# Designing a minibinder for a Zooshikella anti-sigma factor antagonist

Target, an anti-sigma factor antagonist from Zooshikella: MTTATVELIQPGALKVTGSLEAANAVVIEQQGRDLMSGDNSVAAWQIDLSGITACSSVGLSVLLCWLRFAKKSSYQLKFINMSADLFDLARVSGLDSVLPLGIE

Starting minibinder: SKEVREFKREMRELIQKGIKEGDFELLKEVAERIIEFIEKNNIPESKKEFAEFVLRFVRDVIEDGDTDDIDILKMQLVQVVAALDPQ

All structures here are computed, and all effects on binding are predictions untested by experiment.

## 1. What does Asp64→Val do in the binder's third helix?

Prediction: It is strongly deleterious relative to the starting design, the first baseline. Asp64 forms salt bridges with target Arg68 and Lys72, whereas the mutant has no reliable bound arrangement. A nonpolar side chain probably suits these two positive charges poorly.

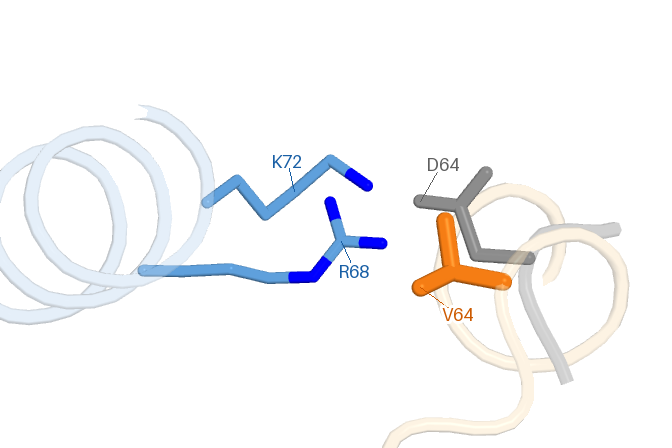
Asp64→Val overlaid on the earlier pose, with the old side chain gray, the new one orange, and target Arg68 and Lys72 blue. Dashes in these pictures mark polar contacts in a single prediction; the text follows the consensus of the predictions, so the two can differ.

## 2. How do Met75→Trp and Gln76→Trp fare in the fourth helix?

Prediction: The pair is expected to hurt. Met75 rests against target Leu64, Gly94 and Leu95; tryptophan leaves Gly94 and adds Ser57, Leu60 and Ser93. Binder Trp76 keeps glutamine's packing with target Ser61 and Leu64 and adds Cys65, but loses the hydrogen bonds to Ser61. That loss may outweigh the extra packing, though neither substitution is isolated.

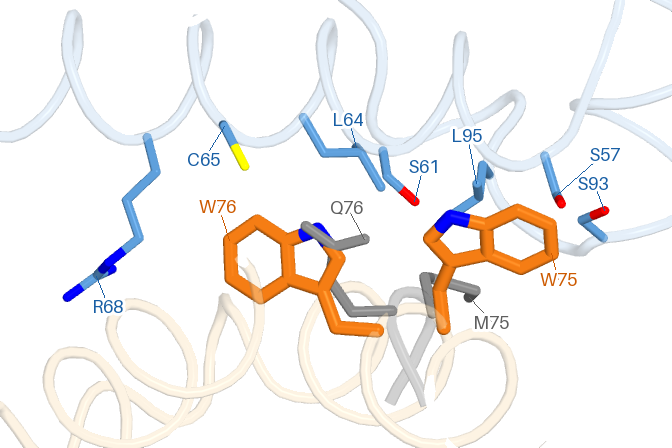
Met75→Trp and Gln76→Trp with target Ser57, Ser61, Leu64, Cys65 and Leu95.

## 3. What follows from Phe57→Tyr with Met75→Glu?

Prediction: Together they are highly deleterious. In the baseline, Phe57 of the third helix lies against target Cys65 and Arg68, but the mutant cannot be placed with confidence. A charge beside target Leu64 and Leu95 is a plausible cause, although tyrosine's added hydroxyl may contribute.

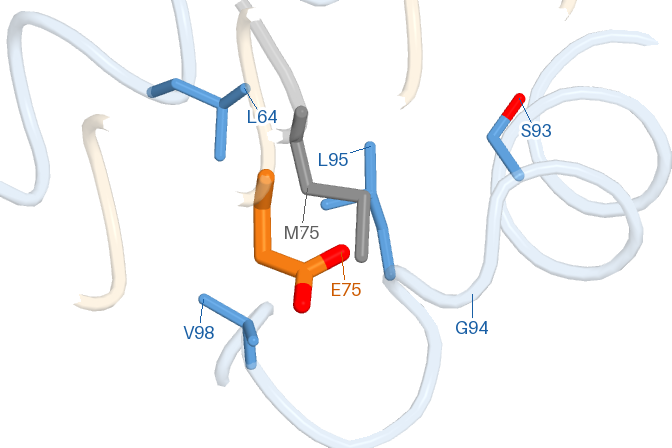
Met75→Glu among target Leu64, Ser93, Gly94, Leu95 and Val98.

## 4. What about Val61→Ile with Gln76→Arg?

Prediction: This mutant is expected to hurt binding badly. Val61, in the binder's third helix, normally touches target Arg68, and no dependable pose emerges after the change. Arginine may be too long to reproduce Gln76's bonds to target Ser61, but isoleucine's share is unknown.

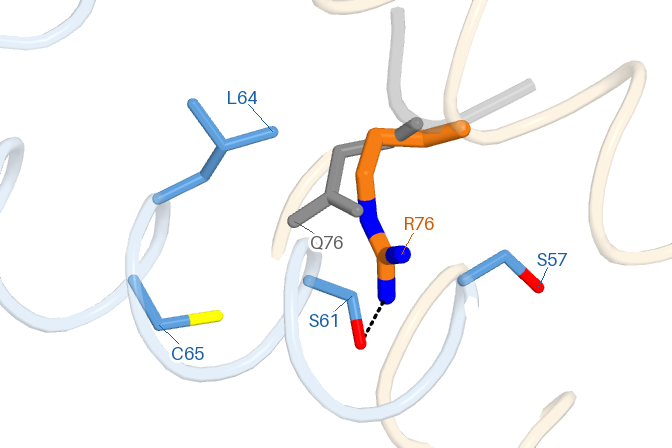
Gln76→Arg beside target Ser57, Ser61, Leu64 and Cys65.

## 5. What does Gln76→Ala do alone?

Prediction: It is strongly deleterious. The binder's placement becomes uncertain. Alanine's methyl group cannot hydrogen-bond to target Ser61 and offers target Leu64 little surface, which suggests that glutamine anchors the fourth helix.

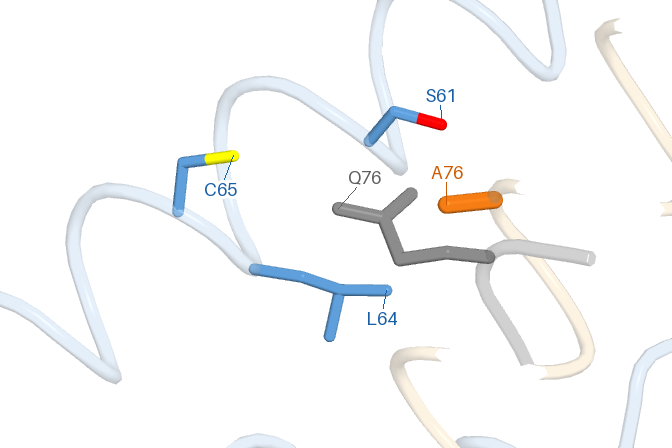
Gln76→Ala with target Ser61, Leu64 and Cys65.

## 6. How does Asp64→Pro compare with the baseline?

Prediction: Proline is expected to hurt greatly. The model yields no trustworthy pose. Proline cannot replace aspartate's salt bridges to target Arg68 and Lys72, and it may also distort the end of the third helix.

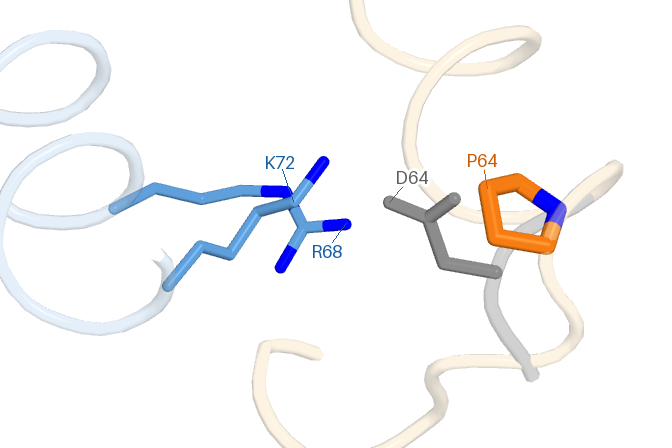
Asp64→Pro near target Arg68 and Lys72.

## 7. What happens with Gln79→Leu in the fourth helix?

Prediction: The substitution is strongly beneficial, and this mutant becomes the baseline. Gln79 hydrogen-bonds to target Ser57 and Ser93. Leucine gives up those bonds, stays against target Ser57, and reaches Leu60, Ser61 and Leu95. With two target leucines lining it, the site apparently prefers a hydrophobic occupant.

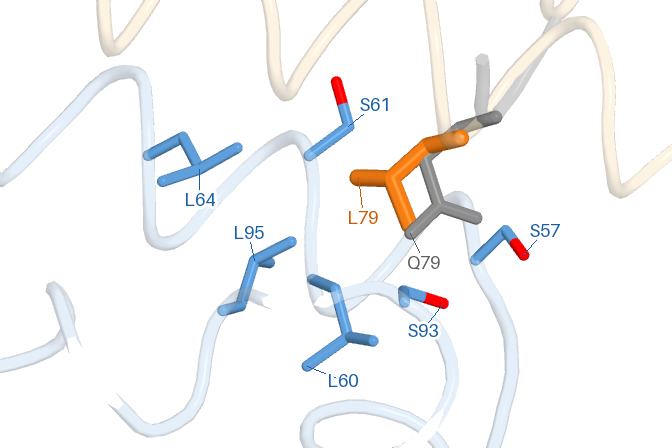
Gln79→Leu among target Ser57, Leu60, Ser61, Leu64, Ser93 and Leu95.

## 8. What is the effect of Phe53→Val in the third helix?

Prediction: It is severely deleterious. The ring spans target Ala25, Val26, Glu29, Ser61, Val62 and Cys65, while valine meets only Ala22. Other contacts shift too, with binder Phe57 trading target Arg68 for Glu29. Valine seems too small to bridge these two helical stretches of the target.

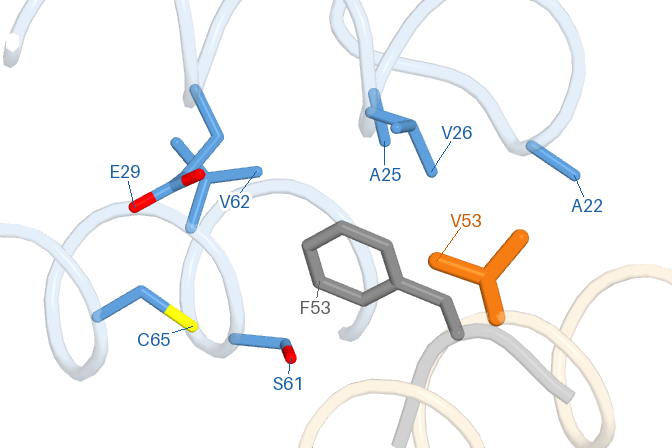
Phe53→Val with target Ala22, Ala25, Val26, Glu29, Ser61, Val62 and Cys65.

## 9. What does Glu49→Gln change in the third helix?

Prediction: It is expected to help and joins Leu79 in the baseline. Both side chains only graze target Ala22 and Ala23, so the contacts do not explain the gain. Removing a charge beside a nonpolar patch is one possible reason.

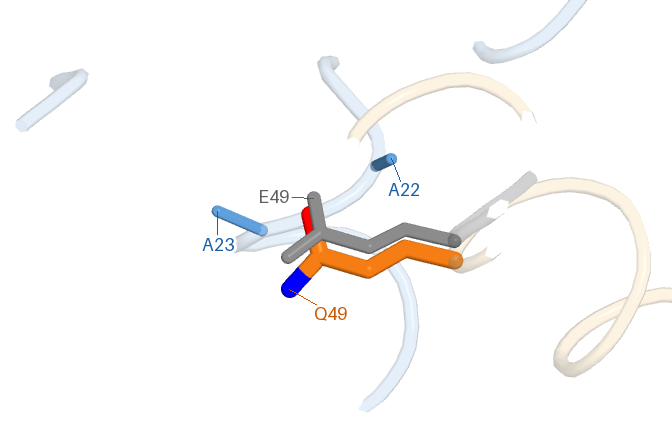
Glu49→Gln beside target Ala22 and Ala23.

## 10. How does the neighboring Phe50→Leu fare?

Prediction: Leucine is highly deleterious here. Phe50 covers target Ser57, Val58 and Ser61, and leucine retains only the first two. Hydrophobicity alone appears insufficient without the ring's reach and flat face.

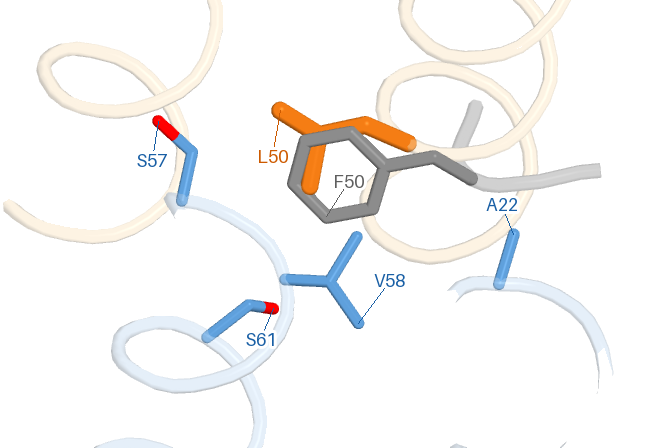
Phe50→Leu with target Ala22, Ser57, Val58 and Ser61.

## 11. What comes of Gln76→Thr?

Prediction: Threonine is expected to hurt substantially. It loses glutamine's hydrogen bonds to the backbone and side chain of target Ser61 and merely brushes Leu64. Binder Phe53 also slips off target Ala25 and Ser61. Although polar, threonine is probably too short for this site.

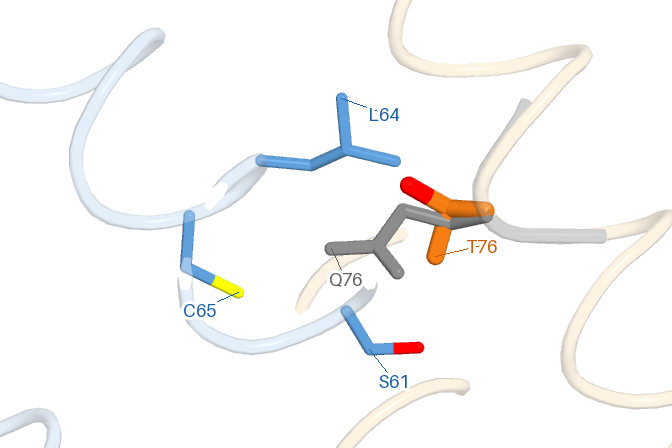
Gln76→Thr near target Ser61, Leu64 and Cys65.

## 12. What do Asp68→Met and Ile72→Arg do in the fourth helix?

Prediction: The combination is strongly deleterious. Binder position 68 has no lasting contact in either form. Ile72 lies against target Leu64, Leu67 and Arg68, whereas arginine keeps only Leu67 and approaches Lys71. Lost packing and charge repulsion are likely costs, though an indirect effect of Met68 remains possible.

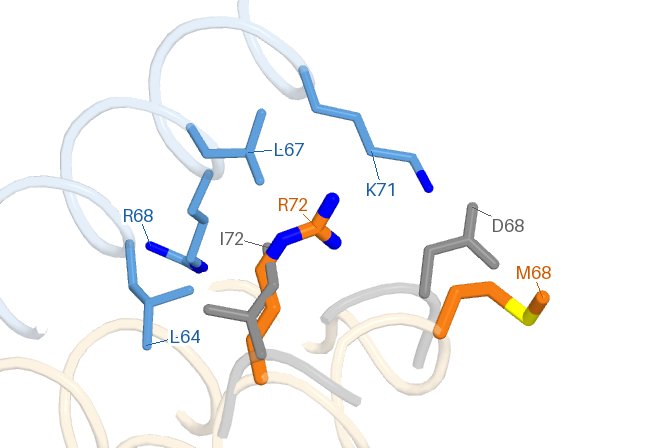
Asp68→Met and Ile72→Arg with target Leu64, Leu67, Arg68 and Lys71.

## 13. What about Arg56→Glu with Gln76→His?

Prediction: These substitutions are expected to hurt badly. Arg56, in the binder's third helix, sits near the like-charged target Arg33, and glutamate finds no steady partner. His76 still meets target Ser61 and Leu64 and hydrogen-bonds to Ser61, but lacks glutamine's bond to its backbone. That bond may matter, although the two changes cannot be separated.

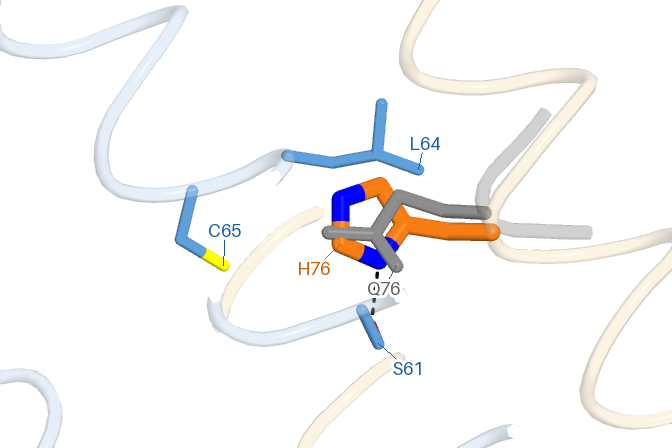
Gln76→His beside target Ser61, Leu64 and Cys65.

## 14. How does Phe53→His compare?

Prediction: Histidine is severely deleterious. It keeps contact with target Val26 and hydrogen-bonds to Glu29, but abandons Ala25, Ser61, Val62 and Cys65. A smaller, polar ring apparently cannot replace phenylalanine's broad nonpolar surface.

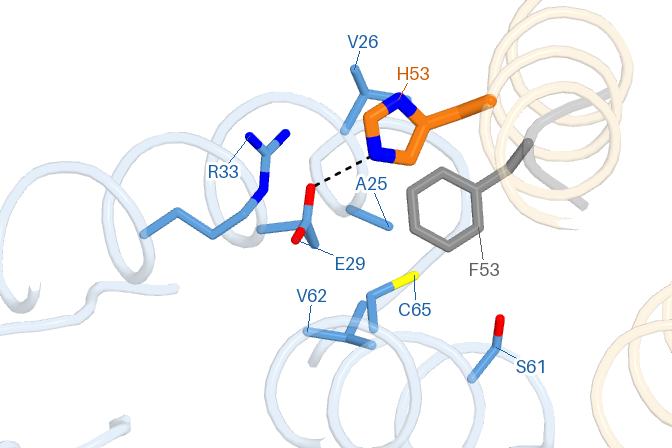
Phe53→His with target Ala25, Val26, Glu29, Arg33, Ser61, Val62 and Cys65.

## 15. What happens with Val54→Met in the third helix?

Prediction: It is expected to hurt greatly. Valine scarcely reaches target Ser61, while methionine presses against Ser61 and Cys65. Meanwhile, binder Phe50 moves from target Ser57 to Ala22, and binder Phe53 loses target Ala25 and Ser61. The added bulk may crowd these rings out of position.

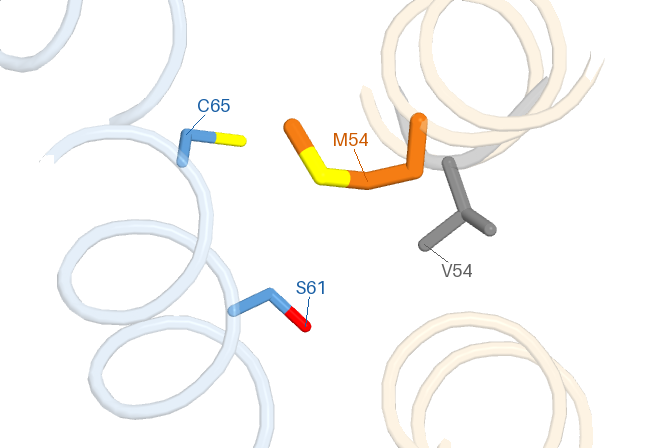
Val54→Met near target Ser61 and Cys65.

## 16. What follows from Ile72→Leu with Met75→His?

Prediction: The pair is beneficial, and both enter the baseline. Leu72 retains target Arg68 but loses isoleucine's contacts with Leu64 and Leu67. His75 keeps target Leu95 and exchanges Leu64 for Val98. Its ring may suit that target loop, but the contacts offer no clear explanation, and neither substitution can be credited alone.

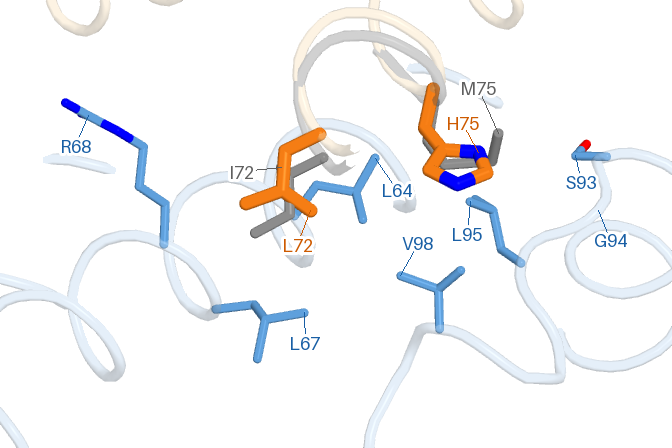
Ile72→Leu and Met75→His with target Leu64, Leu67, Arg68, Leu95 and Val98.

## 17. What is the effect of Val61→Ala?

Prediction: Alanine is strongly deleterious. Valine's packing against target Arg68 dwindles to a glancing touch. Farther away, binder Phe50 loses target Ser57, and binder Phe53 loses target Ala25 and Ser61. Valine's bulk may help seat the whole third helix.

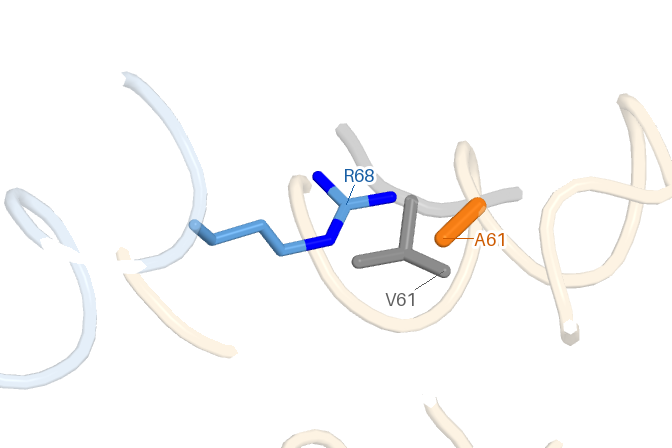
Val61→Ala beside target Arg68.

## 18. How does Asp64→Ser fare?

Prediction: It is roughly neutral, and the baseline keeps Asp64. A hydrogen bond to target Arg68 replaces the salt bridges to Arg68 and Lys72. Set beside valine and proline, this suggests that the position needs a polar partner for the target, with a full charge being optional.

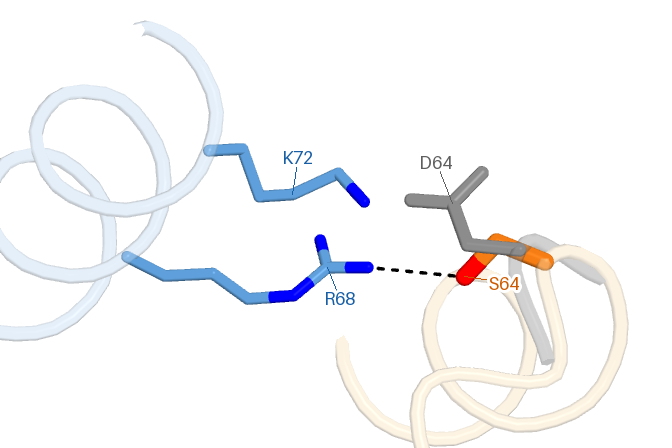
Asp64→Ser with target Arg68 and Lys72.

## Which design comes out best?

The best design carries Glu49→Gln, Ile72→Leu, Met75→His and Gln79→Leu. It is predicted to bind far better than the start, with a confidently modeled interface.

Final sequence: SKEVREFKREMRELIQKGIKEGDFELLKEVAERIIEFIEKNNIPESKKQFAEFVLRFVRDVIEDGDTDDIDLLKHQLVLVVAALDPQ

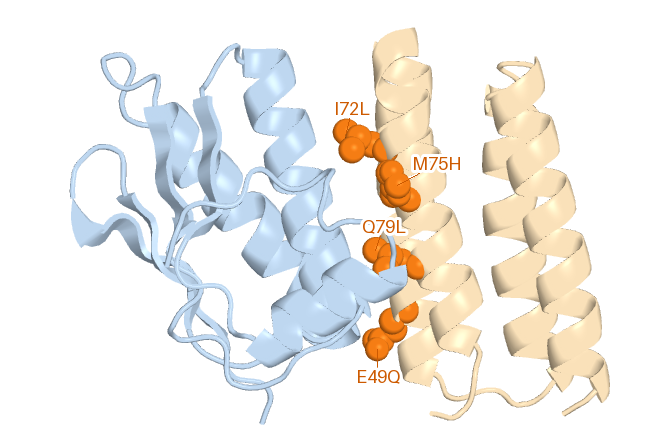
The final complex, with the target pale blue, the binder pale orange and the substituted side chains as orange spheres.

## What does this target want from a binder?

The predictions favor a largely hydrophobic interface with a precise polar anchor at target Ser61. Binder Phe50 and Phe53 supply broad rings around it, and Gln76 has the length and amide group to bond to both its backbone and side chain. Leu79, the most beneficial single substitution, adds nonpolar packing against target Leu60 and Leu95.

Around target Arg68, the models favor valine at binder position 61 and aspartate or serine at 64. Elsewhere on the binder, they prefer neutral glutamine to glutamate at 49, and Leu72 with His75 to the starting pair.

They argue against shrinking Phe50, Phe53 or Val61, replacing Gln76, enlarging Val54 to methionine, or putting valine or proline at binder position 64. Arginine at 72 and glutamate at 75 also look unfavorable, although that evidence comes only from double mutants.